Shaping a nanobody against the Pam3 baseplate plug

Our target is a protein containing the gp18 plug domain from the baseplate of cyanophage Pam3. The site we are looking at is a patch of strands and adjoining loops, with hydrophobic and aromatic side chains bordered by acidic ones.

The target sequence is: MNLQEIPLTPNNQHFSITLAGQLLNMRIIWRDAAGWVMDLMNSADEVLISGAPLVPGVDLLAQYKHLGIKGALVVAVENTAEQYPSKTNLGLASHLYFIPESP

The binder, a 120-residue nanobody, starts as: EVQLVESGGGLVQPGGSLRLSCTTSTSSFIILFMGWYRQAPGKQRELVASISEDGNTRYADSMKGRFTISRDNARNTVFLEMNNLTTEDTAVYYCNAIAISSSRRVHAYWGQGTQVTVSS

Folding the sequences together gives this model.
């Protein structure tokens, strides 16, 4: 099973990415109350997922399997004392991974 | 399930060195990070060092320059080389793994700990 890290920086960001062969646009924005939040759009910038917080431990796509993205999107933090990606550690000590489904 | 087996602890004189090792076993998990934590009596467990699947390392500021984390992917083993030890390094050292299960959830796993004692 291949593991794909999605490289992030501790900044608001918007970029294209291919997940399981599907071209998408991803936006990561810091929201004061919610922390880092992800929006996911198709290649025409139509919103597929809006406002998904980067919460460690769970598949961020669990409620969106109808979108046909063949895999799981998970957040991990290196220091187990931290519960969430911080404003300053995104892409440094906190990471976003895509785990494709087996072929 | 991830199993972690630690070794290499013991008694050492100030200024001495030790090498800790931790071997993982799993057939169904992806190991994202492995690391070493320590806990001295009356203190909270603290990160010492971590290493990613790709070999990227991170150290707590107080350990920088004295401790080195490394891994042997062929043996699923991570090492902590500790040099210039002082009595302040006396603690139980725990191996840790952050892993993704077959259900695609992230879990933390801990070893039983190995005692390091630095004493004259």
């Amino acid at each position: 099973m291949n593991l794909q890290e999605i490289p992030l920086t501790p900044n608001n960001q918007h970029f294209s990415i291919t997940l399981a062969g599907q071209l998408l646009n991803m936006r990561i924005i810091w929201r004061d109350a919610a922390g880092w939040v992800m929006d996911l759009m198709n290649s025409a910038d139509e919103v597929l997922i809006s406002g998904a917080p980067l919460v460690p431990g769970v598949d961020l796509l669990a409620q969106y399997k109808h979108l046909g993205i063949k895999g799981a999107l998970v957040v991990a933090v290196e220091n187990t004392a931290e519960q969430y990606p911080s404003k300053t550690n995104l892409g440094l000590a906190s990471h976003l991974y895509f785990i494709p489904e087996s072929p | 399930e991830v199993q972690l087996v630690e070794s290499g602890g013991g008694l050492v004189q100030p200024g001495g060195s030790l090498r800790l090792s931790c071997t993982t076993s799993t057939s169904s998990f992806i190991i994202l990070f492995m690391g070493w934590y320590r806990q001295a009596p009356g203190k909270q467990r603290e990160l010492v060092a971590s290493i990613s699947e790709d070999g990227n390392t991170r150290y707590a500021d107080s350990m920088k320059g004295r401790f080195t984390i490394s891994r042997d992917n062929a043996r699923n083993t991570v090492f902590l080389e500790m040099n210039n030890l002082t009595t302040e390094d006396t603690a139980v050292y725990y191996c840790n793994a952050i892993a993704i299960s077959s259900s695609r959830r992230v879990h933390a796993y801990w070893g039983q700990g190995t005692q390091v004692t630095v004493s004259s």

Residues are numbered sequentially along each chain, without antibody conventions. Every structure and binding outcome here is computed rather than measured. Each round alters the best design so far, which we call the parent sequence.

Round one is L32P/N96Q/V106I. Binder Leu32, in CDR1, rests on target Leu3 and Tyr97. In the binder's CDR3, Asn96 grazes target Thr80, while Val106 touches target Gly57 and Val74 and shares a backbone hydrogen bond with that glycine. Looking at this trio, the predicted binding verdict is unfavorable. No reliable pose emerges. Proline may distort CDR1, but we cannot separate the replacements.

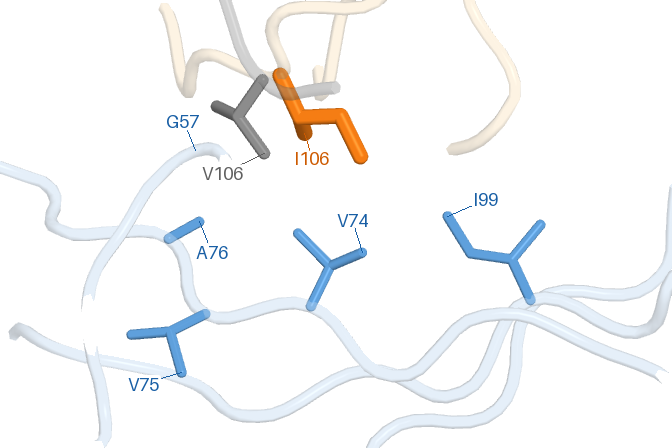
V106I near target Gly57 and Val74, with the old side chain gray, the new one orange and target residues blue. Only one of the repeated predictions is pictured each time, with dashes for its possible hydrogen bonds; a bond that most other predictions lack is treated as absent in the text.

Round two, R104K, changes a CDR3 arginine lying against target Ala72, Ile99 and Glu101. Our calculations indicate that it is about neutral toward complex formation, so the parent sequence stays. Lysine keeps the Ala72 and Ile99 contacts, suggesting that reaching Glu101 adds little.

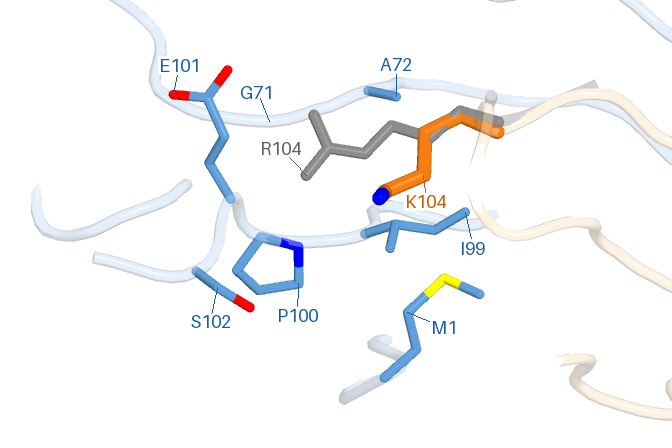
R104K beside target Ala72, Ile99 and Glu101.

Round three is L32I/I100R/A108L. Binder Leu32 meets target Leu3 and Tyr97; in CDR3, Ile100 meets target Ile99 and Ala108 brushes target Thr80. This variant is predicted to be a worse binder than the parent sequence. Its placement is uncertain, though a charged arginine facing hydrophobic Ile99 is a plausible liability.

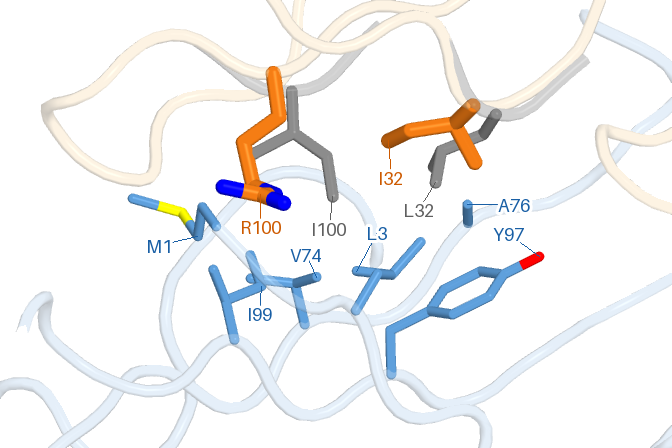
L32I/I100R overlaid on the parent pose, near target Leu3, Tyr97 and Ile99.

Round four, I100V/R104Q/V106S, changes CDR3 residues that together cover target Gly57, Ala72, Val74, Ile99 and Glu101. With the parent sequence as the baseline, the combination lowers predicted affinity. There is no dependable complex to inspect, so lost hydrophobic surface is only a possible cause.

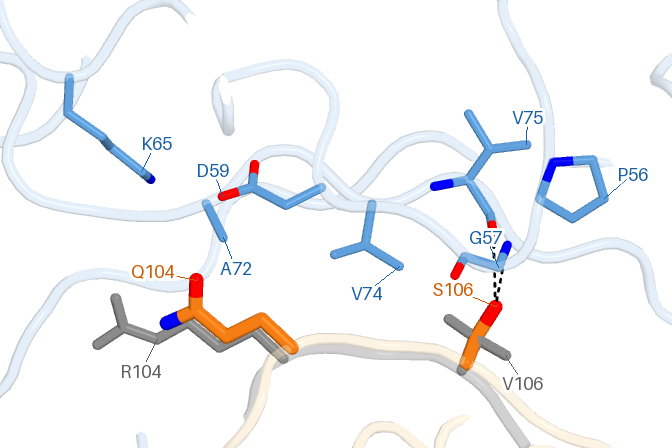
R104Q/V106S near target Gly57, Ala72 and Val74.

Round five is F33S, replacing a CDR1 ring that sits against target Glu78, His95 and Tyr97. For this replacement, the computed verdict on binding is unfavorable. The nanobody finds no convincing position, probably because small, polar serine cannot fill the space against those side chains.

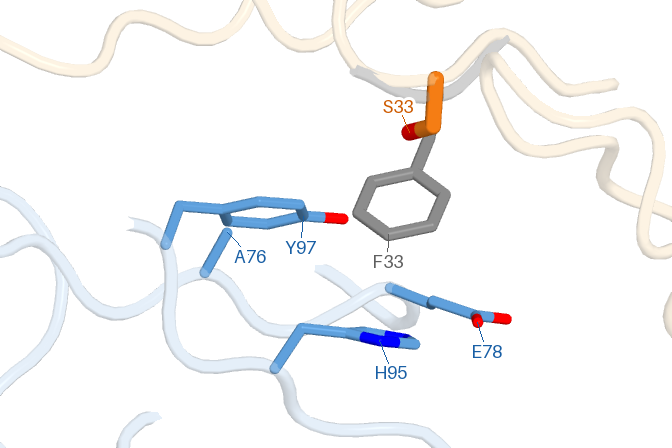
F33S overlaid on the parent pose, near target Glu78, His95 and Tyr97.

Round six is I98F/I100A/R104W. In the binder's CDR3, Ile98 skims target Val77 and Thr80, Ile100 touches target Ile99, and Arg104 spans target Ala72, Ile99 and Glu101. Our calculations indicate that the set disfavors complex formation. Without a trustworthy pose, we cannot tell added aromatic bulk from lost packing as the cause.

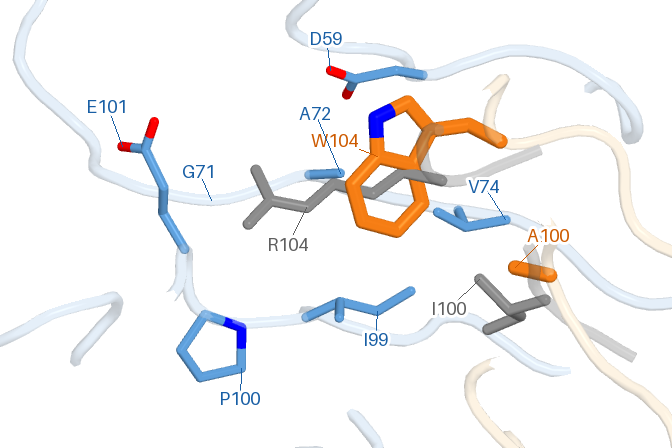
I100A/R104W near target Ala72, Val74 and Ile99.

Round seven takes I100A alone, shortening the side chain that meets target Ile99. The variant is modelled as a poorer binder than the parent sequence. Its docking is unresolved, but a lone methyl group is probably too short to cover that hydrophobic spot.

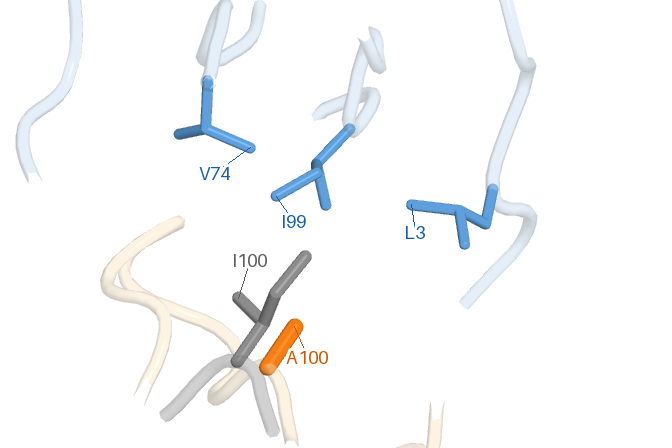
I100A overlaid on the parent pose, near target Val74 and Ile99.

Round eight is S50I/R58Y/V106L. In the binder's CDR2, Ser50 hydrogen-bonds to target Glu78, while Arg58 forms a salt bridge with it and also contacts target Leu92 and Ala93. Binder Val106 lies on target Gly57 and Val74. Relative to the parent sequence, expected affinity falls. No clear arrangement results; removing both polar partners of the Glu78 carboxylate could explain the loss.

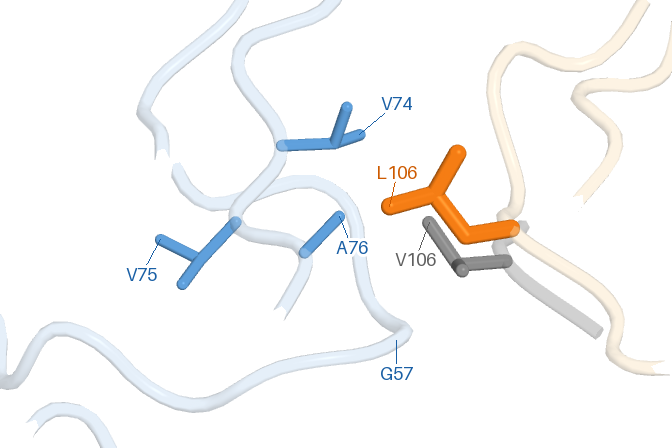
V106L overlaid on the parent pose, near target Gly57 and Val74.

Round nine is L32G/F33V/R58G/R105K. Binder Leu32 and Phe33 share target Tyr97, binder Arg58 pairs with target Glu78, and binder Arg105 grazes target Gly57 and Val58. Taken together, these receive an unfavorable binding prediction. The complex is too uncertain to read, although the glycines strip away contacting side chains and may loosen their loops.

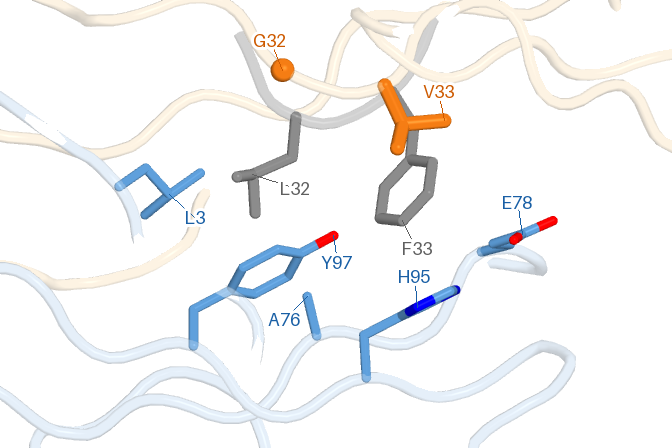
L32G/F33V overlaid on the parent pose, near target Leu3, His95 and Tyr97.

Round ten is S52T/N56K/I98Q/R104K. The binder's Ser52 and Asn56, in CDR2, have no consistent partner; its Ile98 skims target Val77 and Thr80, and its Arg104 spans target Ala72, Ile99 and Glu101. Our calculations indicate that this set favors complex formation, and it becomes the parent sequence. Binder Gln98 now hydrogen-bonds to the backbone of target Val77, and binder Thr52 brushes target His95. Binder Phe33 gains target Ala76 and Val77, while target Val74 passes from binder Val106 to Ile100. The glutamine amide is an appealing explanation, since R104K alone is neutral, but it is not isolated here.

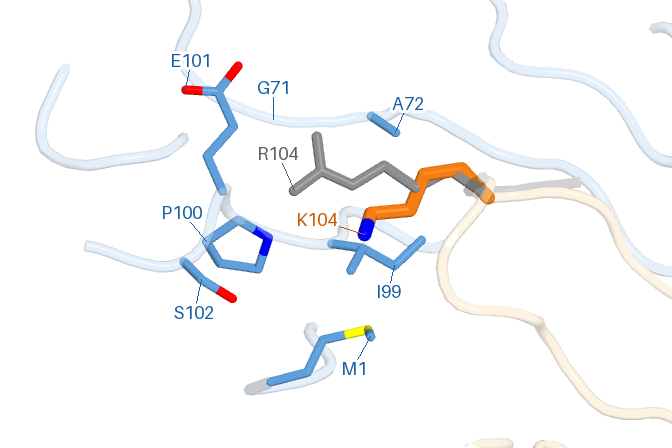
R104K with target Ala72, Ile99 and Glu101.

Round eleven, Q98V, replaces that glutamine bonded to target Val77. Against this target, the variant is predicted to bind less well than the parent sequence. Valine only grazes target Ala76 and Val77 and has no polar group to offer, which supports a useful role for the hydrogen bond.

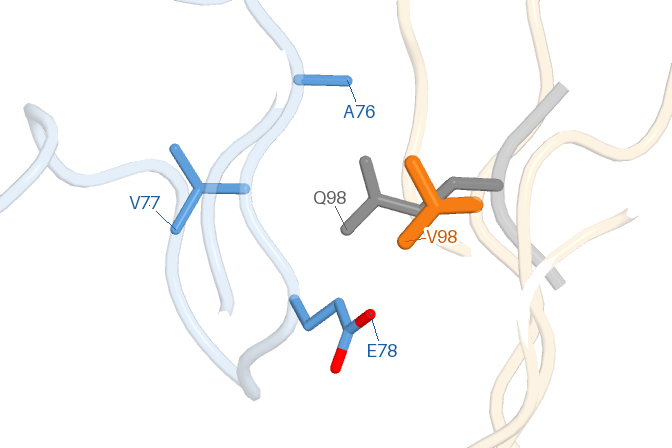
Q98V beside target Ala76, Val77 and Glu78.

Round twelve is I30V/L32F/F33L/K104L. On the target, binder Ile30 touches Met1; binder Leu32 touches Leu3 and Tyr97; binder Phe33 covers Ala76 through Glu78 and His95; and binder Lys104 meets Ala72 and Ile99. Taking the parent sequence as the baseline, computed affinity drops. Binder Leu33 retains only target Glu78. Although binder Lys56 gains a salt bridge to target Glu5, the hydrogen bonds from binder Ser50 and Val106 disappear, suggesting that the new shapes seat the nanobody less well.

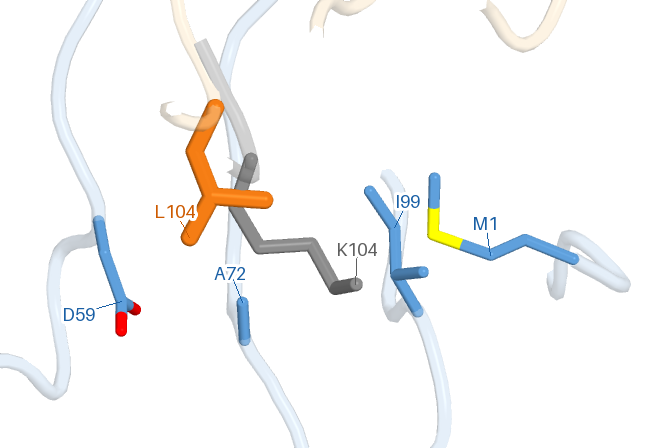
K104L near target Asp59, Ala72 and Ile99.

Round thirteen, I100V, trims the residue lying on target Val74 and Ile99. Looking at this replacement, the predicted binding verdict is favorable, and we carry it forward. Valine still reaches target Ile99. Binder Val106 trades target Ala76 for Val74, and binder Glu53 meets target Leu3. Removing one carbon may let the loop settle while keeping coverage that alanine cannot supply. Notice that this same replacement is part of the losing combination in round four.

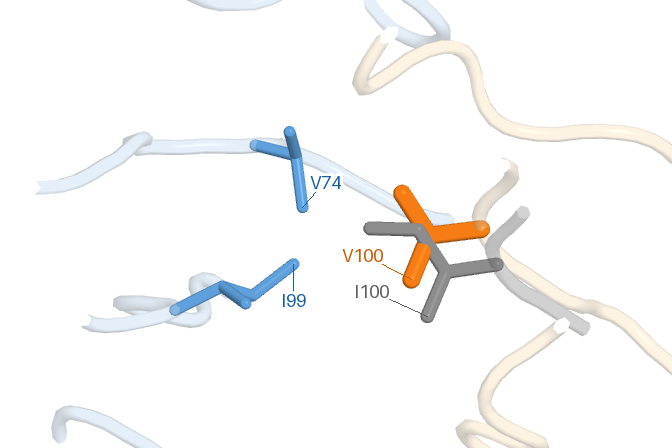
I100V beside target Val74 and Ile99.

Round fourteen is R58K. The binder's arginine lies along target Glu78, Leu92 and Ala93, forming a salt bridge with the glutamate. Our calculations indicate that lysine strongly disfavors complex formation. It keeps the salt bridge and hydrogen-bonds to the Leu92 backbone, yet the packing is gone, as are contacts from binder Leu47 and Glu53. Charge alone seems insufficient; arginine's broad, flat end probably matters too.

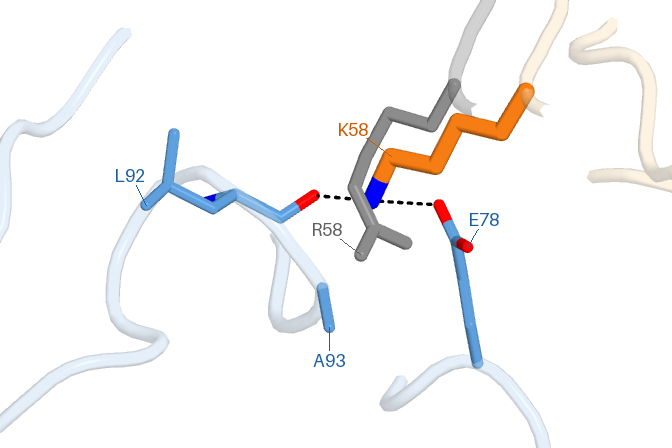
R58K beside target Glu78, Leu92 and Ala93.

Round fifteen is D54S/R58Q/Q98T. Binder Asp54, in CDR2, sits near the like charge of target Glu5, binder Arg58 pairs with target Glu78, and binder Gln98 bonds to target Val77. The variant is expected to be a weaker binder than the parent sequence. Its Ser54 and Thr98 make no lasting contact, and its Gln58 scarcely reaches Glu78. Losing the salt bridge and hydrogen bond likely outweighs any relief from repulsion.

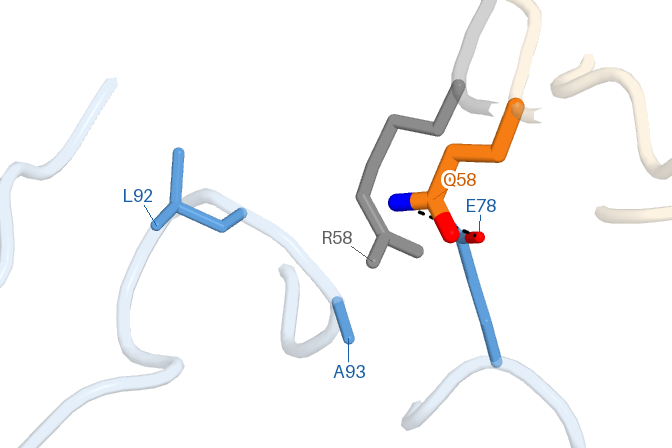
R58Q beside target Glu78, Leu92 and Ala93.

Round sixteen is F33I/E53I/S101D. Binder Phe33 covers target Ala76 through Glu78, His95 and Tyr97; binder Glu53 touches target Leu3; and binder Ser101 has no regular partner. Compared with the parent sequence, the set raises predicted affinity, so all three are kept. Binder Ile33 holds target Ala76, Glu78 and His95, while binder Ile53 lightly meets target Leu3 and Tyr97. Binder Ser50 and Thr52 now press against target Glu78 and His95 respectively. Perhaps the smaller hydrophobe at binder position 33 lets CDR2 approach, though no single replacement can claim the gain.

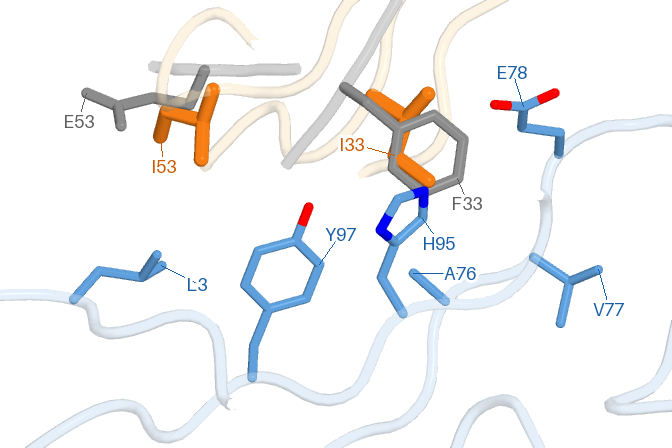
F33I/E53I near target Leu3, Glu78, His95 and Tyr97.

Round seventeen is F29S/M34T/I53Y. Binder Phe29 and Met34, in CDR1, lack steady contacts, and binder Ile53 skims target Leu3 and Tyr97. Here the computed binding verdict is roughly neutral, and the parent sequence stands. The tyrosine settles against both residues and hydrogen-bonds to the backbone of target Glu5, but binder Ser50 and Thr52 lose their packing. The gains and losses may cancel.

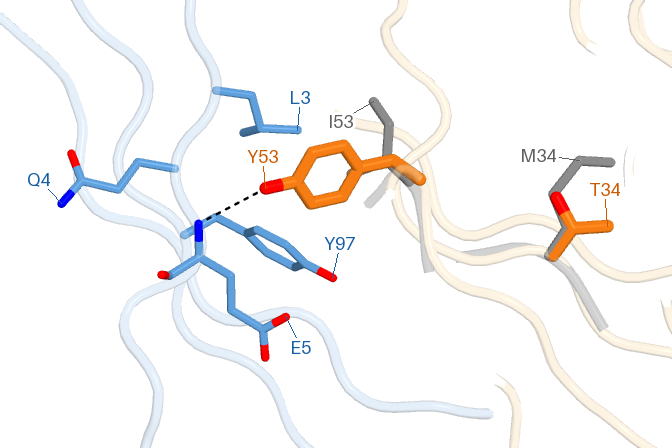
M34T/I53Y with target Leu3, Glu5 and Tyr97.

Round eighteen is I53V/Q98Y/R105N. Binder Ile53 brushes target Leu3 and Tyr97, binder Gln98 bonds to and rests on target Val77, and binder Arg105 grazes target Gly57 and Val58. By our calculations, these replacements disfavor complex formation. Binder Tyr98 moves on to target Glu78 and the Asn79 backbone, while binder Ile33, Ser50 and Thr52 each lose packing. The larger ring may be pushing the surfaces out of alignment.

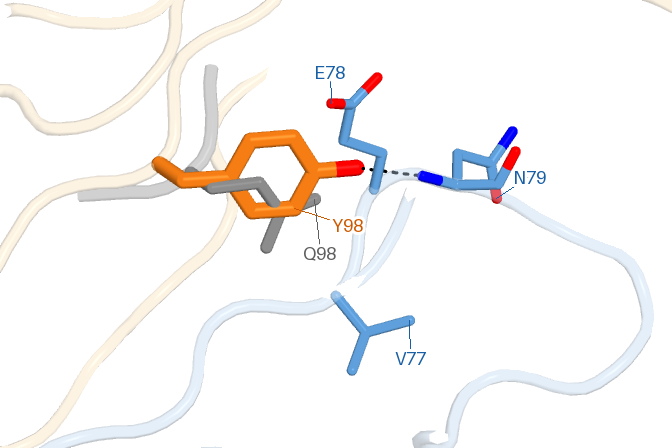
Q98Y beside target Val77, Glu78 and Asn79.

Round nineteen is M34T/D54T/S103D. Binder Met34 and Ser103 have no stable target partners, and binder Asp54 faces the negative charge of target Glu5. The variant is predicted to be a better binder than the parent sequence, and we keep it. Binder Thr54 hydrogen-bonds to Glu5, while binder Leu32 and Ile53 gain packing on target Ala76 and Tyr97 respectively. Exchanging repulsion for a hydrogen bond is the likeliest reason, though the other two replacements, still without steady contacts, could act indirectly.

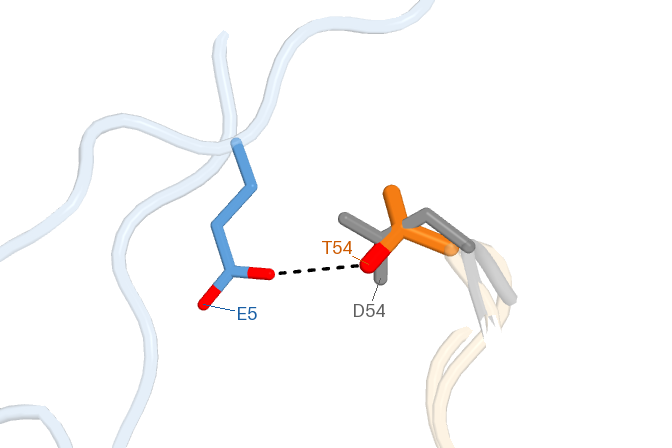
D54T beside target Glu5.

That variant is the best overall, predicted to bind far better than the start, with a confidently modelled interface. It carries F33I/M34T/S52T/E53I/D54T/N56K/I98Q/I100V/S101D/S103D/R104K.

Its sequence is: EVQLVESGGGLVQPGGSLRLSCTTSTSSFIILITGWYRQAPGKQRELVASITITGKTRYADSMKGRFTISRDNARNTVFLEMNNLTTEDTAVYYCNAQAVDSDKRVHAYWGQGTQVTVSS

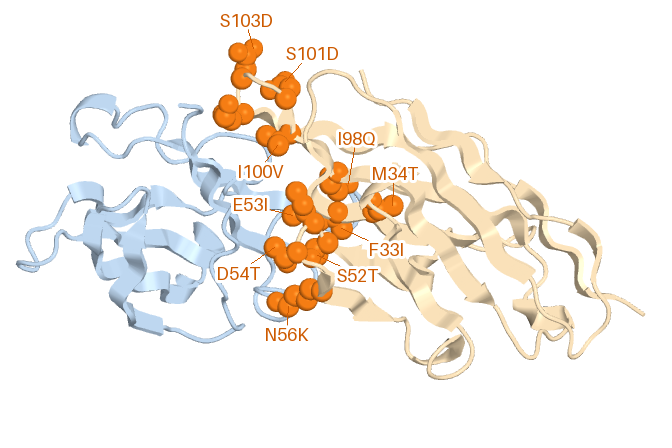
The whole final complex, with the target pale blue, the binder pale orange and side chains that differ from the start as orange spheres.

So what does this target want? Around target Glu78, the predictions favor a binder with Arg58 for both charge and packing, supported by the hydroxyl of Ser50. Over target Leu3, Ala76, His95 and Tyr97, they favor hydrophobic side chains such as binder Leu32, Ile33 and Ile53. Near target Glu5, they lean toward neutral polar or positive partners, such as binder Thr54 and Lys56, which forms a salt bridge with it in the final model.

In the binder's CDR3, they favor Gln98 against target Val77, the compact hydrophobe Val100 on target Ile99, a long lysine or arginine at 104 over target Ala72, and Val106 with its backbone bonded to target Gly57. On the binder, they argue against serine at 33, valine at 98, alanine at 100, probably an acid at 54, and above all giving up Arg58, even for lysine.